Interviewer: A glutamate on a helix of the target, a DUF4325 domain-containing protein from Spiribacter, is hydrogen-bonded by both a tyrosine and a threonine of our starting antibody Fv.

The target sequence is: MTSAIKPEGSDLASRATGAALRESIEQSARDDGLATVDLSGVQTLAESFADEAFGVLALRHGVDWVVEHVEFHGASEAVLTTIARVIDRRYPVEVA

The starting design is: VH: DVQLQESGPSLVKPSQTLSLTCSVTGDSIRLNVWSWIRKFPGNRLEYMGYVDFIGSTYYNPSLKSRISITRDTSKNQYYLDLNSVTTEDTATYYCANTLRDYWGQGTLVTVSA VL: DIVLTQSPATLSVTPGNSVSLSCRASQSVSNNLHWYQQKSHESPRLLIKFASTLESGIPSRFSGSGSGTDFTLSINSVETEDFGMYFCQQGVTPNSTFGGGTKLEIK

The predicted pose of the binder on its target:
């Protein structure tokens, strides 16, 4: 069982903390094959944070890798919508 | 132009499972968050739950033992199953991504003997 | 659950006048409060997201303000096409909730 990665705070806005989250995700994926990110309690997620944590992640590894190696826990629709948007902006998926 | 369309029965008997399909065109469902929302008589809206782009789900606790939301990315569809329905489940059901302002036209499902 | 209380339940207005609709949350939702319009036999339509951001294609007579627990949707110079139901929605938690709605009707 992988330990959940829980970013600190309810309002995530810093690129530096976004980069730290990305590195933790990459480490957990390398070590355990899966990174579980606990987003419970997150009320706002700035696009700059989301881009650094997840947009750059998708750019480095591809969207399929993110889908296969990352899980979210406790996230609101708004937080997930922001994450999906920053991923799409860097690695758009084919429109059906 | 993204379009969402609900389909399924308009009449369901009590104790049966209500099953609806949302067909999406103009955008892939793979990289978005897709929800079900219902509007009861009297204009009360209830958020039922979502399926996200990783395939994870969230369900409204009031429905948790009865609800299932699934998706089929190859068909670009996602689904609602609501078990053990009663007349209190009579509502107009919408598939949606609320913050992208994507809504189906809504489908009225009546639960009646 | 976070309860959203909308007031008034019904608001009668003569076209050309301005109105304000209230949404009060039982606990802070930060700016994660969204406003929808729903006309008869139509799907909801997003007007304002994140308290104050006007959705693309929505007329500028609509505006939103507030944060935390107290939110206002304002309609400057109401037009006949504006009559219908208005709902607020909080999205700060996965268990999103809606207000009970305000009916805007012709006086």

How should we read what follows?

Designer: Structures and binding changes alike are computed predictions, not laboratory measurements. That glutamate is Glu77. Target residues have no prefix, while H: and L: mark the binder's heavy and light chains, each numbered sequentially.

Interviewer: The first candidate is L:Thr93 to Gln, in CDR-L3, where the threonine only grazes Ser76. Should it bind worse than the starting design?

Designer: No, it is predicted to bind about the same, so the starting design stays. Glutamine also just brushes Ser76, while H:Arg100 gains contact with Thr81.

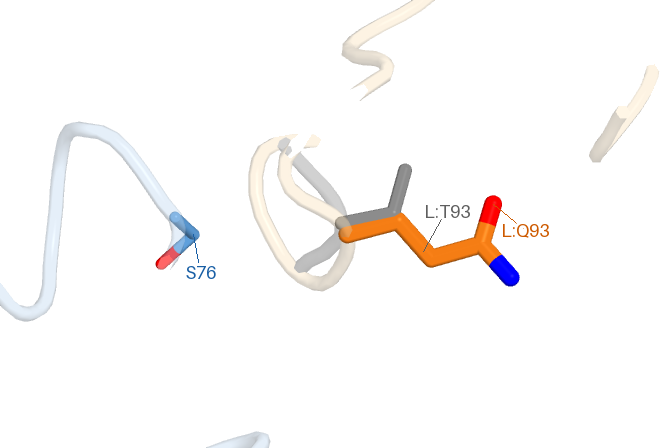
L:Thr93 to Gln beside Ser76, with the old side chain gray, the new one orange and target residues blue. The close-ups each come from a single predicted structure, whose polar contacts are dashed; a bond that most other predictions lack is treated as absent in the text.

Interviewer: L:Asn32, in CDR-L1, hydrogen-bonds to the Gln43 backbone. Which binds more tightly, L:Asn32 to Tyr or the starting design?

Designer: The candidate, by prediction, and it becomes the best design so far. Tyrosine keeps that bond and also reaches Ala78, so the added packing probably helps. Elsewhere, H:Ser56 meets Phe72 and H:Leu99 meets Glu77, while the H:Thr98 backbone loses its bond to Glu77.

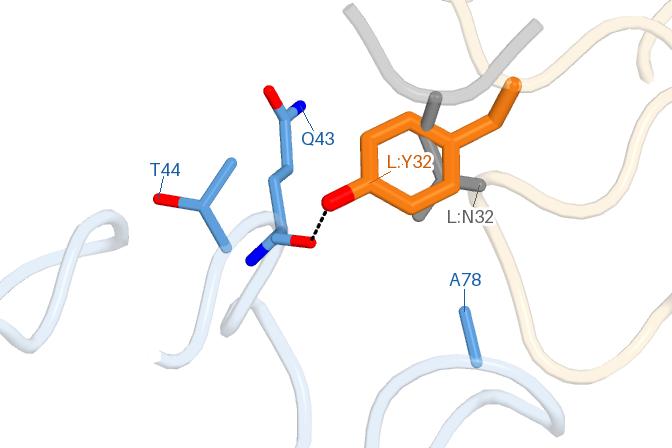
L:Asn32 to Tyr, with Gln43, Thr44 and Ala78.

Interviewer: H:Leu31, in CDR-H1, rests against Asp88 and Val93. Does H:Leu31 to Phe favour binding or disfavour it?

Designer: The prediction disfavours it. The ring keeps Val93 but loses Asp88, although H:Ser35 gains a hydrogen bond to Glu77. Leucine's shape may fit better here.

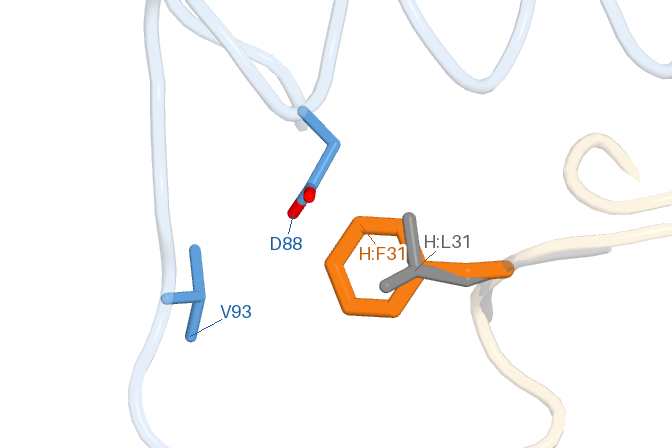
H:Leu31 to Phe, with Asp88 and Val93.

Interviewer: Next, H:Ile54 to Leu comes with L:Phe50 to Leu. The CDR-H2 isoleucine contacts Val67, Val70, Glu71 and Phe72, and the CDR-L2 phenylalanine skims Ala78. Should binding be worse?

Designer: Yes, it is predicted to be worse. H:Leu54 trades Glu71 for Val66, and L:Leu50 makes no lasting contact. Either mutation could be responsible.

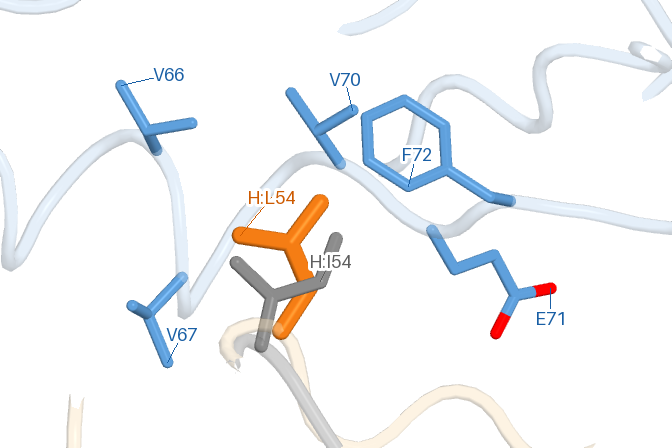
H:Ile54 to Leu, with Val66, Val67, Val70, Glu71 and Phe72.

Interviewer: H:Phe53, in CDR-H2, sits among Phe72, Leu80, Ile83 and Ala84. Which binds more tightly, H:Phe53 to Tyr or the best design so far?

Designer: The best design so far, by a wide predicted margin. The candidate cannot be reliably placed on the target. This hydrophobic pocket probably offers a hydroxyl neither room nor a partner.

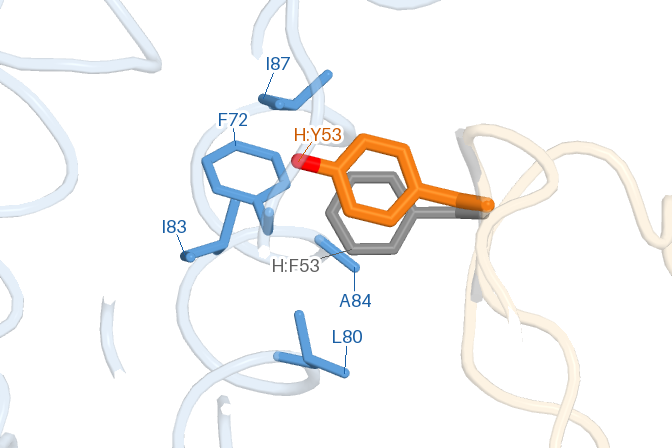
H:Phe53 to Tyr, with Phe72, Leu80, Ile83, Ala84 and Ile87.

Interviewer: L:Gly91, in CDR-L3, lightly touches Ser76. Does L:Gly91 to Ser help or hurt?

Designer: It hurts predicted binding greatly. Its backbone bonds to Ser76 and other hydrogen bonds appear, but packing is lost between H:Phe53 and Leu80, H:Ser56 and Phe72, and H:Leu99 and Glu77. A side chain here may shift how the whole binder sits.

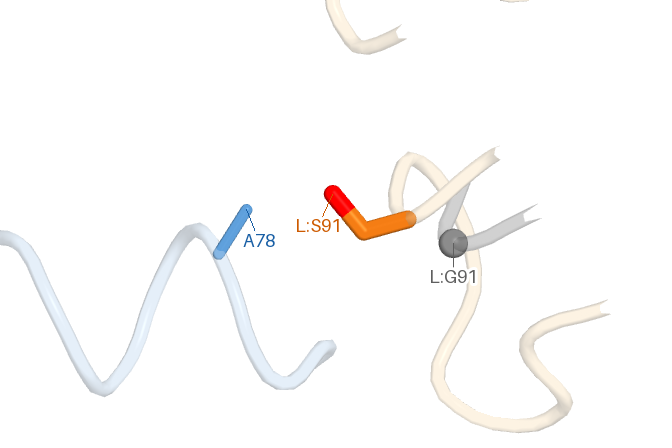
L:Gly91 to Ser, with Ala78.

Interviewer: H:Ser28, in CDR-H1, has marginal contact with Val93 and Val95. Should H:Ser28 to Thr bind worse?

Designer: No, the prediction is about the same, so serine stays. Threonine settles against Val95, but that peripheral contact seems to add little.

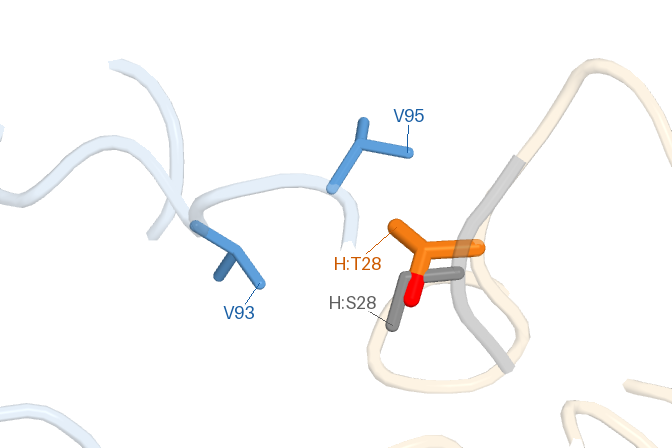
H:Ser28 to Thr, with Val93 and Val95.

Interviewer: Back at the threonine that grazes Ser76, compare L:Thr93 to Leu with the best design so far. Which binds more tightly?

Designer: The best design so far; the candidate is predicted to be far worse. Leucine grazes Ser76 too, so the contacts don't explain it. Since glutamine is tolerated, the position may prefer a polar residue.

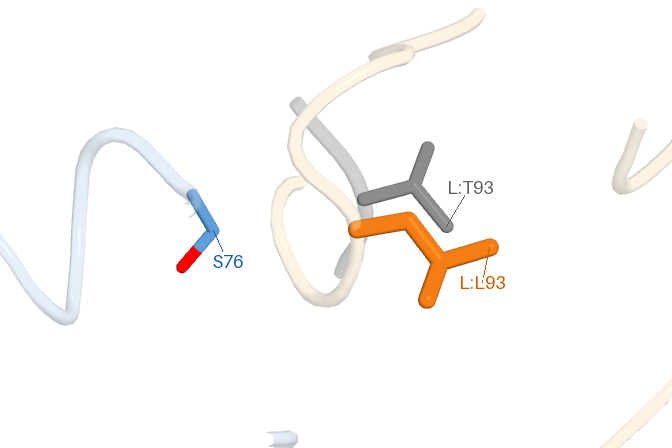
L:Thr93 to Leu, with Ser76.

Interviewer: Does H:Ile54 to Phe, at the contact with Val67, Val70, Glu71 and Phe72, favour binding?

Designer: It strongly disfavours predicted binding, and no dependable bound arrangement emerges. The ring is probably too bulky for this patch.

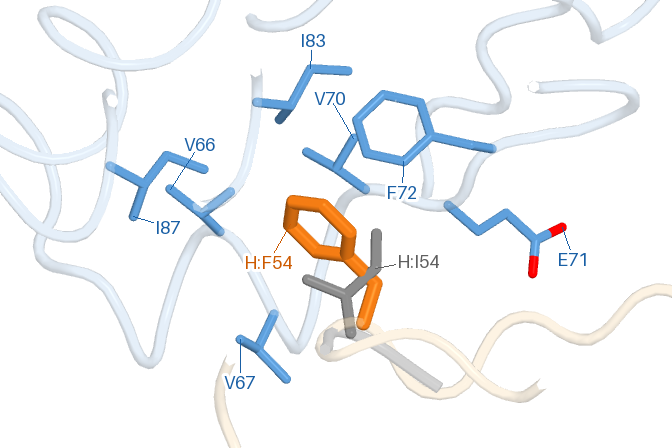
H:Ile54 to Phe, with target residues including Val67, Val70 and Phe72.

Interviewer: H:Thr98, in CDR-H3, hydrogen-bonds to Glu77. Should H:Thr98 to Glu bind worse?

Designer: Yes, far worse in the prediction, with the binder's placement uncertain. Replacing a hydrogen-bond donor with a negative charge probably repels Glu77.

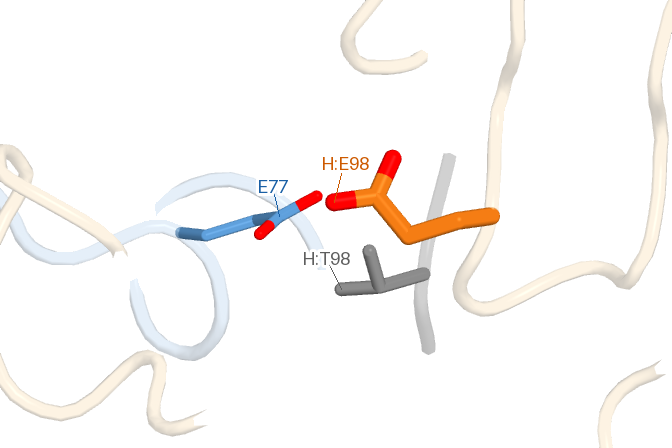
H:Thr98 to Glu, with Glu77.

Interviewer: Now take H:Ile54 to Val together with H:Leu99 to Asp. The isoleucine touches that same patch around Val67, and the CDR-H3 leucine lies against Glu77 and Ala78. Which binds more tightly, this candidate or the best design so far?

Designer: The candidate is predicted to, and both mutations carry forward. H:Val54 contacts Val66, Val67, Val70 and Phe72, H:Asp99 rests on Thr81, and H:Leu31 gains Ile87. The smaller valine may fit more comfortably, but this comparison cannot divide the credit.

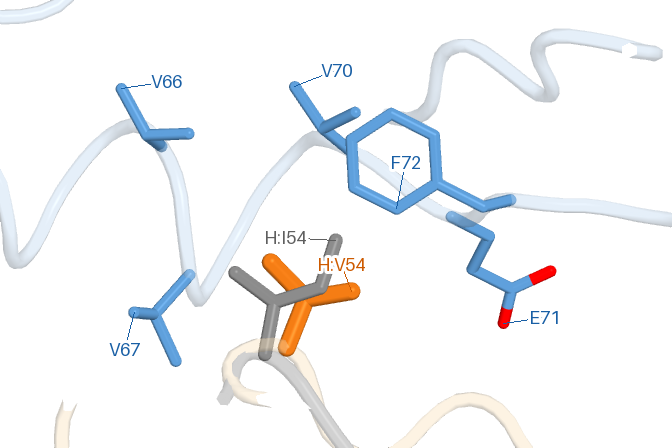
H:Ile54 to Val, with Val66, Val67, Val70, Glu71 and Phe72.

Interviewer: In CDR-H2, H:Tyr50 bonds to the Ala75 backbone and lies against Glu77 and Leu80, while H:Ser56 bonds to the Phe72 backbone. Does H:Tyr50 to Gly with H:Ser56 to Thr help or hurt?

Designer: Predicted binding falls sharply, leaving no trustworthy complex. Removing the tyrosine ring plausibly opens a cavity, though the threonine may contribute.

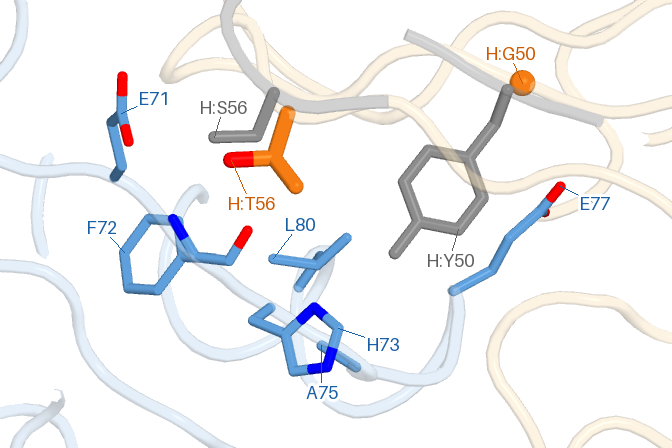
H:Tyr50 to Gly and H:Ser56 to Thr, laid onto the earlier design's pose, with Phe72, Ala75, Glu77 and Leu80.

Interviewer: H:Leu31 now touches Ile87 and Asp88, and H:Phe53 touches Phe72, Leu80, Ile83, Ala84 and Ile87. Should H:Leu31 to Phe with H:Phe53 to Ile bind worse?

Designer: Yes, weaker binding is expected. H:Phe31 keeps the leucine's partners and adds Val63, while H:Ile53 loses Leu80 and Ile87. Isoleucine may underfill the pocket, but H:Phe31 is also unfavourable alone in the earlier design.

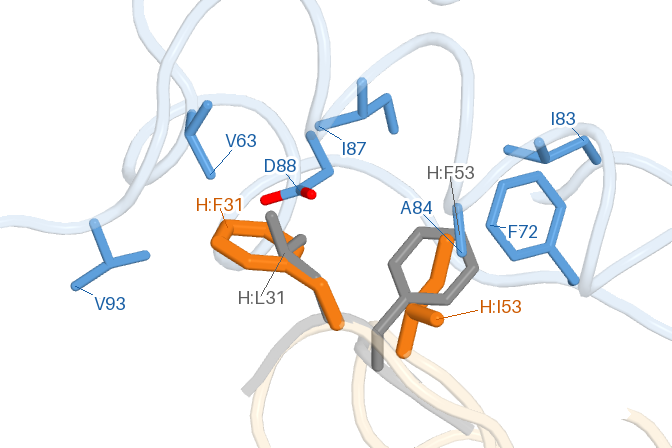
H:Phe53 to Ile and H:Leu31 to Phe, with target residues including Val63, Phe72, Ile87 and Asp88.

Interviewer: H:Val54 to Ile restores the original residue where valine meets Val66, Val67, Val70 and Phe72. Which version binds more tightly?

Designer: The valine version, by a large computed margin. Isoleucine holds only Val67 and Phe72. The H:Thr98 backbone bond returns, but H:Leu31 loses Ile87, H:Tyr50 loses Glu77, and H:Ser56 loses its bond to Phe72. This isolates valine's benefit with H:Asp99 present, and suggests that extra bulk unseats the neighbours.

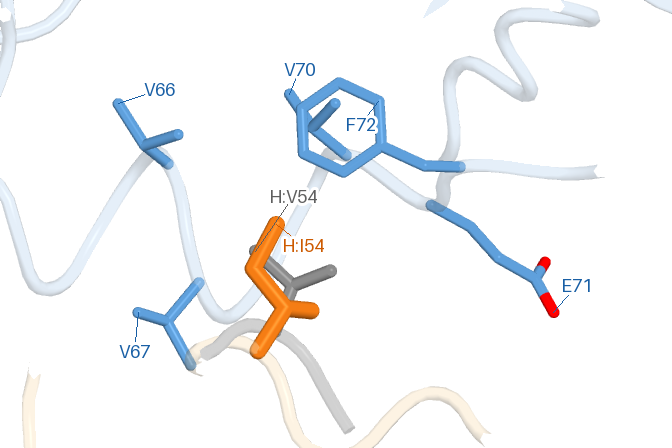
H:Val54 to Ile, with Val66, Val67, Val70, Glu71 and Phe72.

Interviewer: H:Ser35, in CDR-H1, just reaches Glu77, and H:Phe53 fills the pocket between Phe72 and the helix. Does H:Ser35 to Asn with H:Phe53 to Tyr favour binding?

Designer: The prediction strongly disfavours it and gives no settled binding mode. Tyrosine alone does likewise, so it may be enough to explain this; asparagine's effect is unknown.

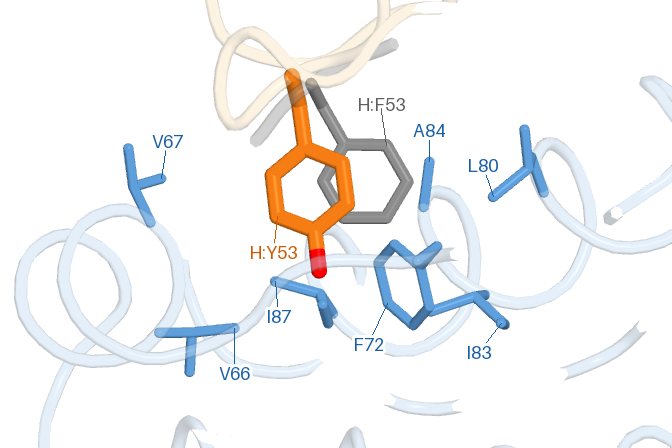
H:Phe53 to Tyr, laid onto the earlier design's pose, with target residues including Phe72, Leu80 and Ile83.

Interviewer: L:Val92, in CDR-L3, leans on Gln43. Should L:Val92 to Asp bind worse?

Designer: Yes, it is expected to be far worse, and its position on the target is unresolved. Partly burying a charge in place of valine is probably costly.

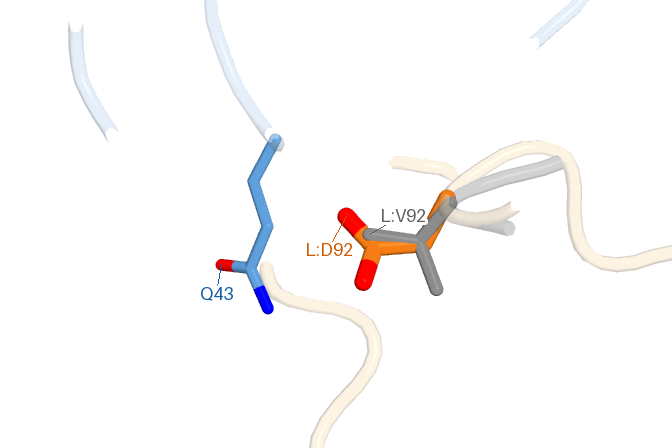
L:Val92 to Asp, laid onto the earlier design's pose, with Gln43.

Interviewer: H:Arg30, in CDR-H1, contacts Val63 and forms a salt bridge with Asp64. Which binds more tightly, H:Arg30 to Gly or the best design so far?

Designer: The candidate, according to the prediction, so it is kept. Glycine makes no persistent target contact, so the contacts don't explain the gain. It might let the loop relax.

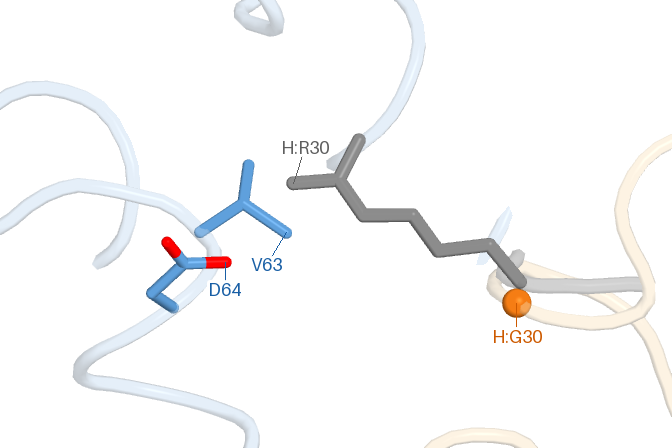
H:Arg30 to Gly, with Val63 and Asp64.

Interviewer: Which design is best overall?

Designer: The one combining L:Asn32 to Tyr, H:Ile54 to Val, H:Leu99 to Asp and H:Arg30 to Gly. It is predicted to bind far better than the start, with a confidently modelled interface.

Its sequence is: VH: DVQLQESGPSLVKPSQTLSLTCSVTGDSIGLNVWSWIRKFPGNRLEYMGYVDFVGSTYYNPSLKSRISITRDTSKNQYYLDLNSVTTEDTATYYCANTDRDYWGQGTLVTVSA VL: DIVLTQSPATLSVTPGNSVSLSCRASQSVSNYLHWYQQKSHESPRLLIKFASTLESGIPSRFSGSGSGTDFTLSINSVETEDFGMYFCQQGVTPNSTFGGGTKLEIK

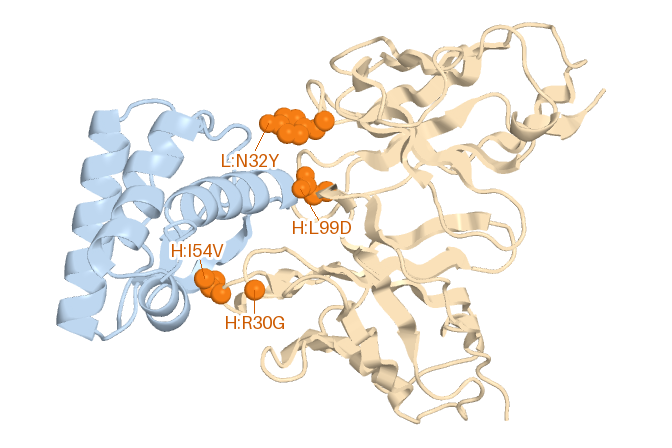
The final complex, with the target pale blue, the binder pale orange and side chains that differ from the start as orange spheres.

Interviewer: What does this target want from a binder?

Designer: The predictions favour a closely fitted hydrophobic centre: H:Phe53 between Phe72 and the helix face from Leu80 to Ile87, small H:Val54 against Val67 and Phe72, and aliphatic H:Leu31 on Ile87 and Asp88. Glu77 takes hydrogen bonds from H:Tyr47 and H:Thr98. H:Tyr50 and L:Tyr32 combine ring packing with bonds to the target backbone, which H:Ser56 also reaches.

In CDR-L3 they favour L:Gly91, nonpolar L:Val92 and a polar residue such as L:Thr93. They prefer H:Gly30 to the salt-bridging arginine, while H:Asp99 is accommodated without a separately established benefit.

They argue against a hydroxyl on H:Phe53, extra bulk at H:Val54, H:Leu31 or L:Gly91, and negative charge in place of H:Thr98 or L:Val92. Added hydrogen bonds do not appear to make up for disturbing the central packing.